The target is the ribosomal processing cysteine protease Prp from Desulfuribacillus.

Target sequence: MVEIKIAKNSLDEIVSLQVNGHAGYADAGQDIVCSAVSILTFNTINSIEHFLKAKLHPEATSLGSLECDFPVLEEVGAQEKMQLLLQSMLFGLRAIEENYKDFIAIKINYV

Starting minibinder: GLSDEDIALISLRERNFESALDEVRDYYDENGGDDDDDKDEVIRLANDAFSDSIKVLKEFLER

Predicted structure:
């Protein structure tokens, strides 16, 4: 089971992402899901870092586990655009979940 | 409509996505050998998820 934990603040902004895959499993469905999630999440994080000139310091493994915090960006308009990118990422993650419900769970916690 | 800055953002994401798919293809070609079905499914699932994400992002930016 790939577990995706998303923390949101009281403004409904995404403030952290955690992806936990299970290393060493031979389940092809889980490997497929981990790869697709990694592609989408890294694409989003790299876009934020490059386009919004942010340093997010993601911590990742070769097996698709990932942890990243999203601080408030001080540049005018950057915080809003980062949040649009993160919300669009969440919609893409929901699409993966719909196709592979037995292999992925998305949990949202308000902090 | 999308601003020039928003178009550049979308193009960057699409280019980086295609590069990531190429890395997946290389990985399966070097390590999987006979697992072409898994490679094809990763590419299909990633494309579907990215397309949904990009469609929603465009809608957000157009508002």
């Amino acid at each position: 089971m790939v577990e995706i934990k998303i923390a949101k603040n009281s403004l409904d902004e995404i403030v952290s992402l955690q992806v936990n895959g299970h290393a060493g499993y031979a389940d092809a469905g889980q490997d497929i899901v981990c790869s697709a999630v990694s592609i989408l999440t890294f694409n989003t994080i790299n876009s934020i870092e490059h386009f919004l000139k942010a340093k997010l310091h993601p911590e990742a493994t070769s097996l698709g586990s990932l942890e990243c915090d999203f601080p408030v960006l001080e540049e005018v308009g950057a915080q809003e655009k980062m949040q649009l990118l993160l919300q669009s990422m969440l919609f893409g993650l929901r699409a993966i979940e719909e196709n592979y419900k037995d292999f992925i769970a998305i949990k949202i916690n308000y902090v | 409509g999308l601003s020039d800055e928003d178009i550049a953002l979308i193009s960057l994401r699409e280019r980086n996505f295609e590069s990531a798919l190429d890395e997946v293809r290389d990985y399966y070609d070097e390590n999987g050998g006979d697992d072409d079905d898994d490679k094809d499914e990763v590419i299909r699932l990633a494309n579907d998820a990215f397309s949904d994400s990009i469609k929603v992002l465009k809608e957000f930016l157009e508002r």

Every structure and binding effect described here is a computer prediction, not a measurement.

## Three tyrosines

What does Arg44Tyr + Phe50Tyr + Phe60Tyr do to the binder's second helix? It is predicted to be damaging, so the starting design remains the baseline. Tyr60 keeps the target's Leu84 but loses Gln87, while positions 44 and 50 have little contact before or after. These small changes don't single out a cause.

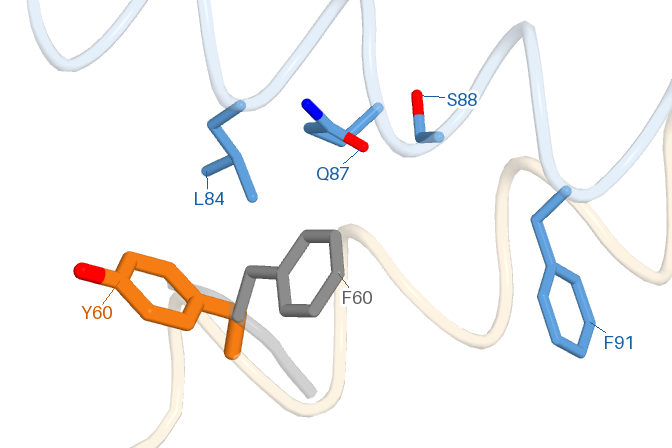
Phe60Tyr beside target Leu84, Gln87 and Phe91, with the old side chain gray, the new one orange and target residues blue. In every panel, a dashed line is a polar contact in that particular model; the text follows the consensus of the predictions, so the two can differ.

## Two methionines and an isoleucine

How does Arg13Met + Phe17Met + Ala49Ile fare? It is expected to hurt badly, and no reliable bound structure emerges. In the baseline, first-helix Arg13 hydrogen-bonds to target Asn43 and Thr44, and Phe17 rests on Ile39. The binder's Ala49 lies against target Gly92 and Ile96, where isoleucine may not fit, though that mutation isn't isolated.

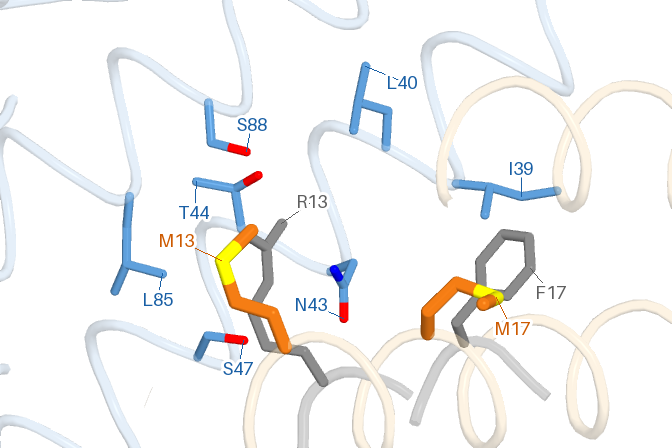
Arg13Met and Phe17Met with target Ile39, Asn43, Thr44 and Ser47.

## Larger side chains on the first helix

What about Leu12Phe + Ala20Arg? The pair is predicted to be strongly advantageous and becomes the baseline. Where Leu12 met only the target's His50, the broad phenylalanine ring covers Asn46, Ser47, His50 and Phe51. Long Arg20 keeps target Ile39 and reaches Phe42, and the binder's Asn16 gains a hydrogen bond to Asn43. Wider coverage probably explains the gain, with either mutation a possible contributor.

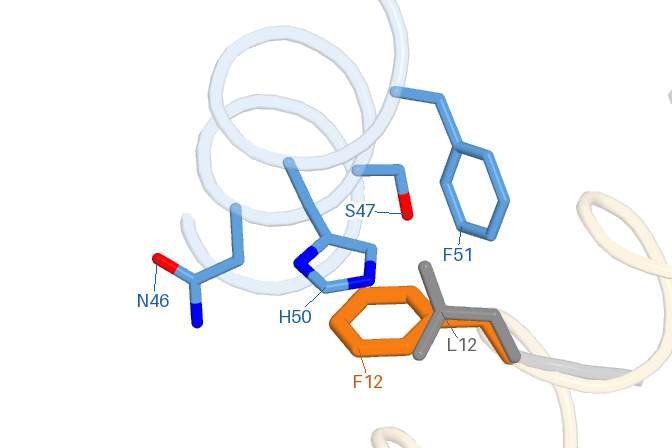
Leu12Phe with target Asn46, Ser47, His50 and Phe51.

## The middle of the second helix

Can the binder take Ala46Arg + Asp48Thr? The prediction is severe damage, with no dependable binding pose. Ala46 sits against the target's Ala36, probably leaving little room for arginine. Threonine may also be too short to keep Asp48's hydrogen bond to target Asn99.

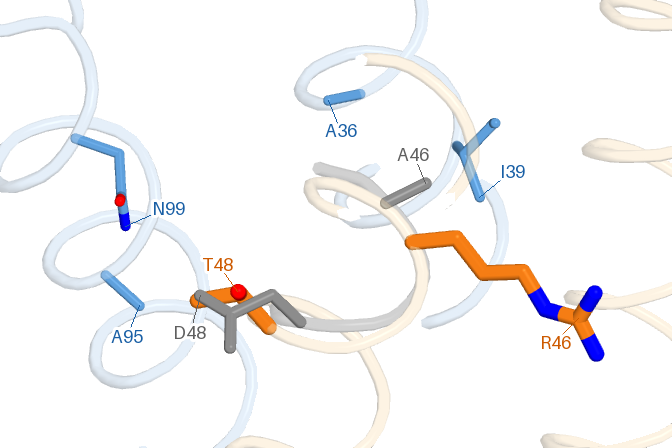
Ala46Arg and Asp48Thr with target Ala36, Ile39 and Asn99.

## Rings on both helices

What happens with Arg13Tyr + Val42Tyr + Leu57Phe? This mutant is expected to hurt. Tyr13 keeps a backbone hydrogen bond to target Asn43 and leans on Leu85, but drops arginine's other bonds to Asn43, Thr44 and Ser88. The rings at 42 and 57 keep their predecessors' partners, while the binder's Phe12 loses target Asn46. The added bulk may disturb the fit.

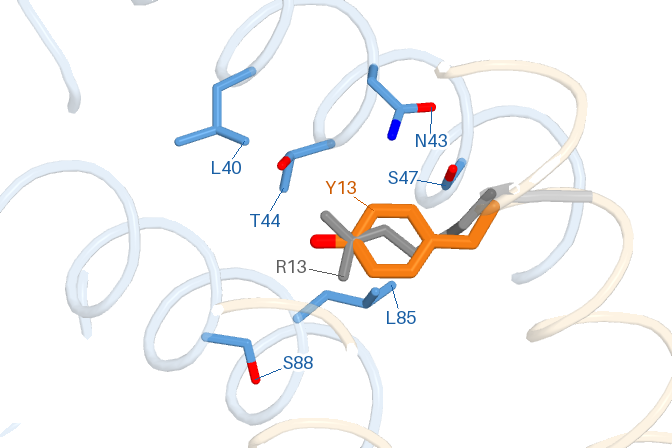
Arg13Tyr with target Asn43, Thr44, Leu85 and Ser88.

## Trimming side chains

And going smaller, with Arg13Ala + Val56Ala + Phe60Ile? That is predicted to be damaging. Ala13 retains only the backbone bond to target Asn43. Near the end of the binder's second helix, Ala56 gives up target Ser88 and Ile60 gives up Gln87. Thinner packing on both helices is a plausible cause.

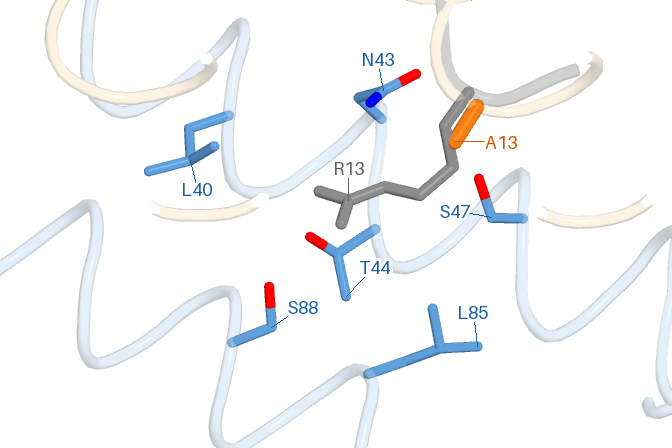
Arg13Ala with target Asn43, Thr44, Ser47 and Ser88.

## Positions 16, 53 and 56

Does Asn16Asp + Ser53Ala + Val56Phe shift anything? It is predicted to be tolerated, and the baseline stays. Asp16 hydrogen-bonds to target Asn46 as well as Asn43, and Ala53 bonds to Ser88 through its backbone. Phe56 picks up target Gln87 just as the binder's Phe60 loses it, which looks like a trade.

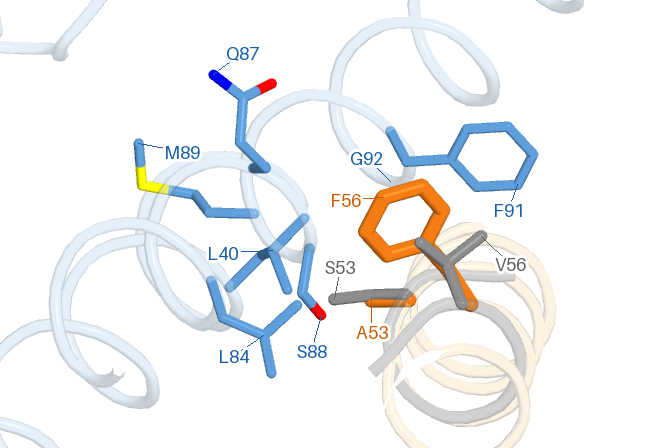
Val56Phe and Ser53Ala with target Gln87, Ser88 and Phe91.

## Glutamate and lysine

How does the second helix handle Asp38Glu + Leu45Lys? These mutations are expected to hurt a great deal. Leu45 nestles among target Ala36, Ile96, Asn99 and Tyr100, whereas Lys45 reaches only Ile32 and Tyr100. That largely nonpolar patch probably suits a charge poorly. Glu38 may add repulsion by approaching the target's Asp31, which is also negative.

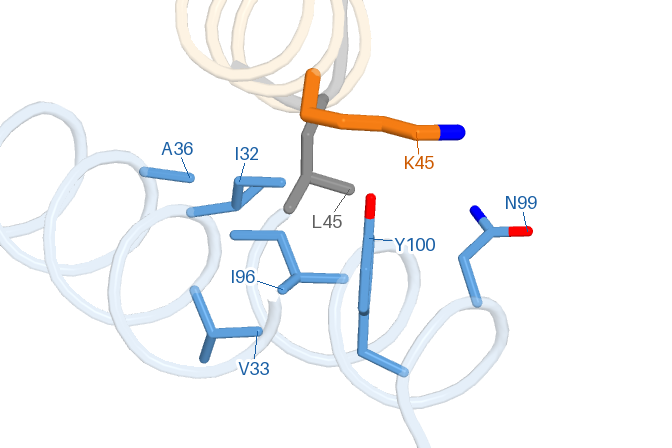
Leu45Lys with target Ile32, Ala36, Ile96, Asn99 and Tyr100.

## Glycine and tyrosine

What comes of Ala8Gly + Asp52Tyr? No real change is predicted, and neither mutation is kept. Without its methyl group, binder position 8 only grazes the target's Phe51. Tyr52 lies on target Phe91, where Asp52 lay on Ala95, exchanging one contact for another.

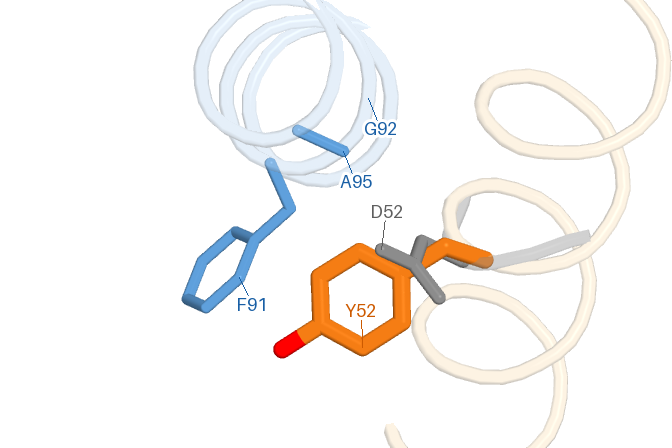
Asp52Tyr with target Phe91, Gly92 and Ala95.

## Charges along the first helix

What is the effect of Arg13Met + Asn16Asp + Glu18Gln? It is predicted to be advantageous, and all three enter the baseline. Met13 gives up arginine's side-chain hydrogen bonds, keeps the backbone bond to target Asn43, and packs against Ser47 and Leu85. A flexible, uncharged chain may suit that partly greasy spot. Asp16's carboxylate bonds to both Asn43 and Asn46 of the target, while position 18 stays out of the interface.

Arg13Met and Asn16Asp have each appeared in a mutant that brought no gain, so their company seems to matter.

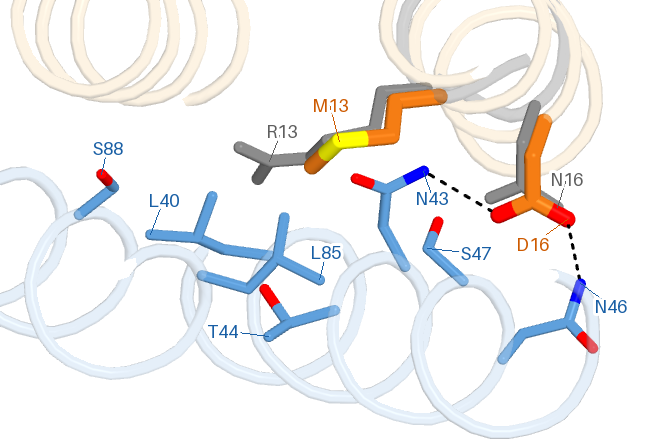
Arg13Met and Asn16Asp with target Asn43, Asn46, Ser47 and Leu85.

## The binder's C-terminal end

Where does Val56Phe + Leu61Met land? It is predicted to be tolerated, without displacing the baseline. Phe56 extends from target Phe91 to Gln87 and Ser88, but the binder's Phe60 loses Gln87 and Leu57 loses its backbone bond to Ser88. Met61, like leucine, only brushes the target.

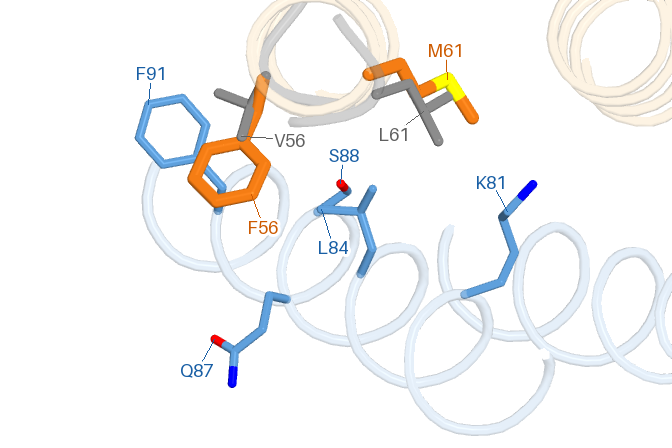
Val56Phe and Leu61Met with target Leu84, Gln87, Ser88 and Phe91.

## Two alanines and a ring

How about Asp52Ala + Ser53Ala + Val56Phe? Predicted binding stays about level. Ala52 still touches the target's Phe91, and Ala53 packs against Ser88 in place of serine's hydrogen bond. Phe56 spreads as far as target Leu84, again as Phe60 loses Gln87. Neither polar side chain appears essential in this setting.

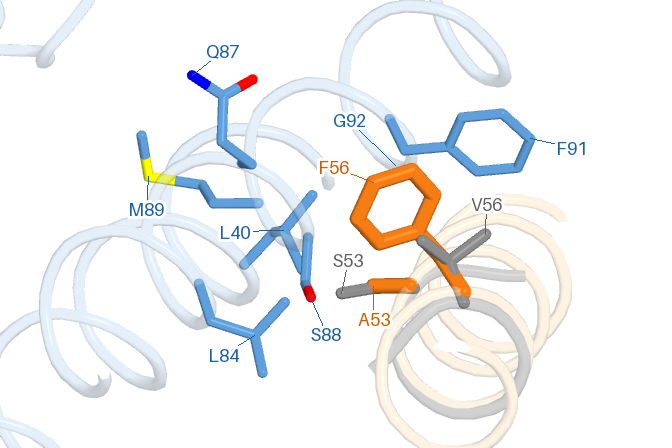
Val56Phe and Ser53Ala with target Leu84, Gln87, Ser88 and Phe91.

## Positions 12, 41 and 57

What does Phe12Ala + Glu41Lys + Leu57Phe do? It is predicted to be tolerated, so the baseline is unchanged. Ala12 touches only target Phe51, Lys41 loses glutamate's hydrogen bond to Tyr100, and Phe57 holds Leu84 and Leu85 as leucine did. The contacts don't explain why these losses cost so little.

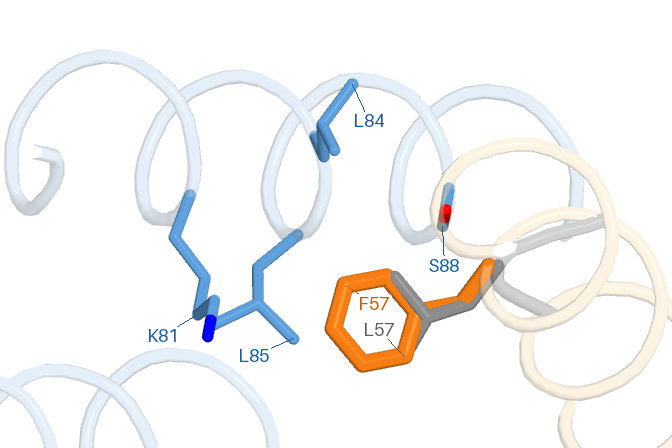
Leu57Phe with target Leu84, Leu85 and Ser88.

## More polar side chains

How does Phe12His + Phe17Tyr + Leu45Gln compare? It is expected to hurt. Gln45 hydrogen-bonds to target Asn99 but leaves Ala36 and Ile96, echoing lysine and suggesting that this site prefers a hydrophobic residue. His12 gains a bond to target Asn46 as the binder's Asp16 loses one, and Tyr17 stays on Ile39.

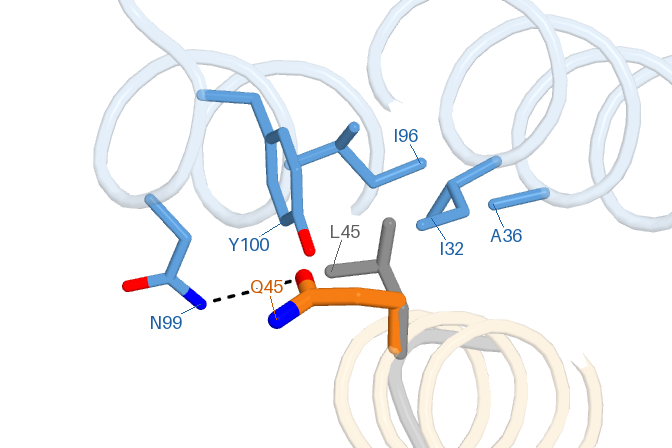
Leu45Gln with target Ala36, Ile96, Asn99 and Tyr100.

## Along the edges

Does Leu21Ile + Arg44Gln + Phe60Tyr matter? The predicted effect is neutral, and none is adopted. Binder positions 21 and 44 hardly meet the target in either form. Tyr60 keeps target Leu84 and swaps Gln87 for Ser88, so the site can apparently accommodate a hydroxyl.

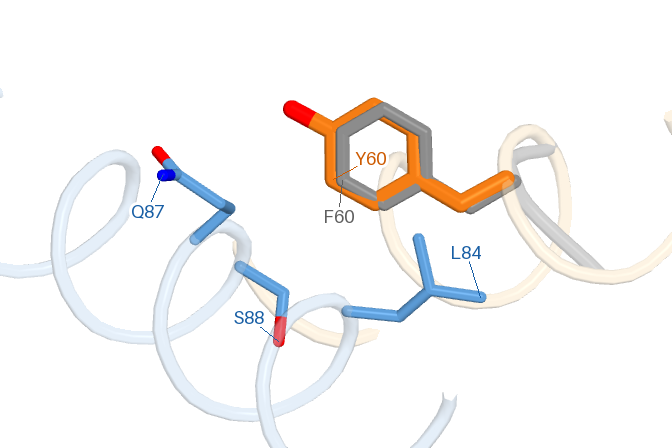
Phe60Tyr with target Leu84, Gln87 and Ser88.

## Positions 53 and 56 as a pair

What does Ser53Ala + Val56Phe do alone? It is expected neither to help nor to hurt. Phe56 covers target Leu84, Gln87, Ser88 and Phe91, while its neighbors Leu57 and Phe60 each lose an interaction. The same pair with Asp52Ala was also neutral, so that extra mutation seems to matter little.

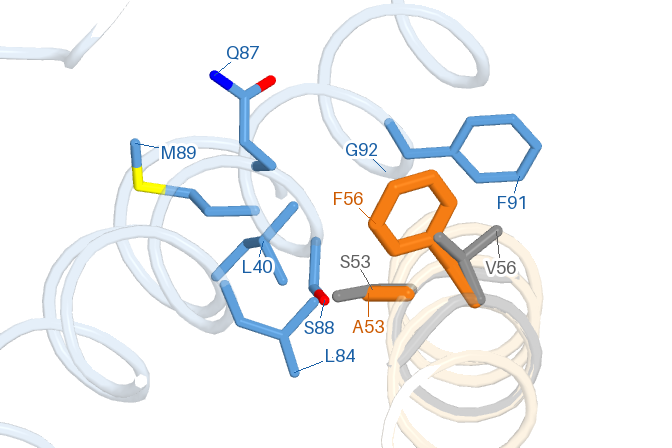
Val56Phe and Ser53Ala beside target Leu84, Gln87, Ser88 and Phe91.

## Two reversions and an alanine

What follows from Phe12Leu + Asp16Asn + Val56Ala? The mutant is predicted to be highly damaging. Leu12 keeps target His50 and Phe51 but loses Asn46 and Ser47, and Asn16 forms neither of aspartate's hydrogen bonds. Ala56 still touches target Phe91. Loosening two neighboring holds on the same target helix is a likely cause.

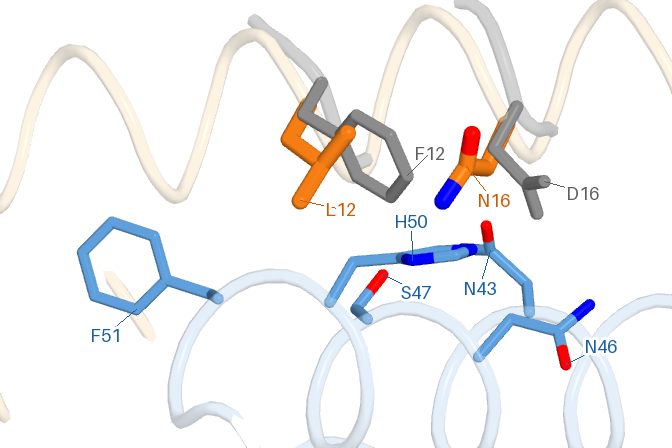
Phe12Leu and Asp16Asn with target Asn43, Asn46, Ser47, His50 and Phe51.

## Proline in the first helix

How does Asp6Leu + Phe12Pro + Leu61Ala turn out? It is expected to hurt. Leu6 packs against the target's Lys81 but cannot form aspartate's salt bridge. Pro12 touches only target Phe51 and may distort the binder's helix, since proline lacks a backbone NH. Ala61 loses an already faint contact.

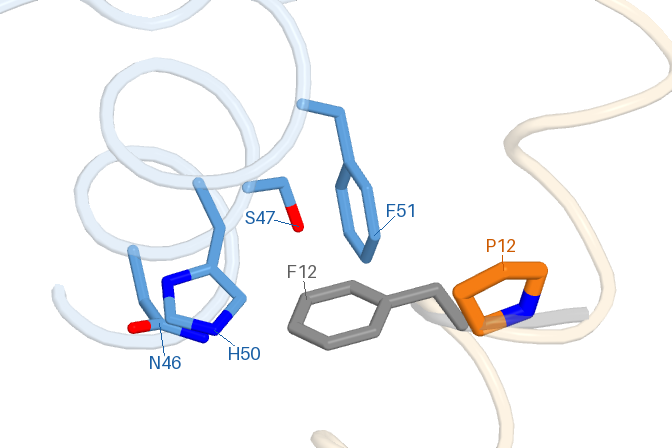
Phe12Pro with target Asn46, Ser47, His50 and Phe51.

## Leucine and arginine

What about Phe12Leu + Leu61Arg? Damage is predicted here. Of the ring's four target partners, Leu12 keeps only Ser47. Arg61 packs on target Leu84, but the binder's Asp6 loses its salt bridge to Lys81, and Ala8 leaves Phe51. The first helix may be seated less well, though either mutation could be responsible.

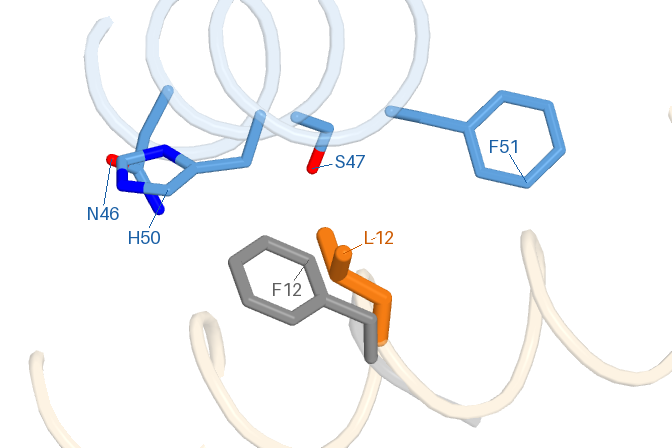
Phe12Leu with target Asn46, Ser47, His50 and Phe51.

## What Prp wants from a binder

The best design carries Leu12Phe + Arg13Met + Asn16Asp + Glu18Gln + Ala20Arg, all on the first helix. It is predicted to bind far better than the start, with a confidently modelled interface.

Final sequence: GLSDEDIALISFMERDFQSRLDEVRDYYDENGGDDDDDKDEVIRLANDAFSDSIKVLKEFLER

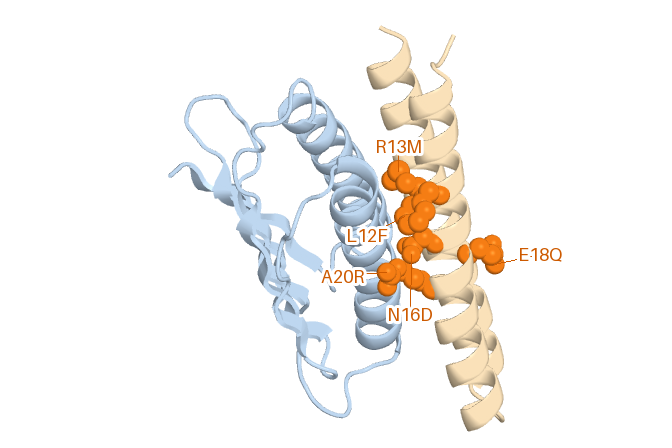
The final complex, with the target pale blue, the binder pale orange and side chains that differ from the start as orange spheres.

On the binder's first helix, the predictions favor phenylalanine at 12 against target His50 and Phe51, although one alanine-containing mutant is tolerated. They also favor methionine at 13 against target Leu85, aspartate at 16 bonding to Asn43 and Asn46, and a long side chain such as arginine at 20 reaching Phe42. These preferences all come from combined mutations. The best design also keeps acidic residues at 5 and 6 paired with target Lys81, and Phe17 and Val24 on Ile39.

On the second helix, the predictions favor hydrophobic leucine at 45 by target Ile96 and Tyr100, and small residues at 46 and 49 facing Ala36 and Gly92. Nonpolar side chains at 56, 57 and 60 cover target Phe91, Leu85 and Leu84, but extra bulk there brings no predicted gain. Positions 52 and 53 are more forgiving.

The mutants predicted to do worse suggest avoiding charged or polar residues at 45, bulk at 46 or 49, proline at 12, a longer acidic side chain near the target's Asp31, and weakening positions 12 and 16 together.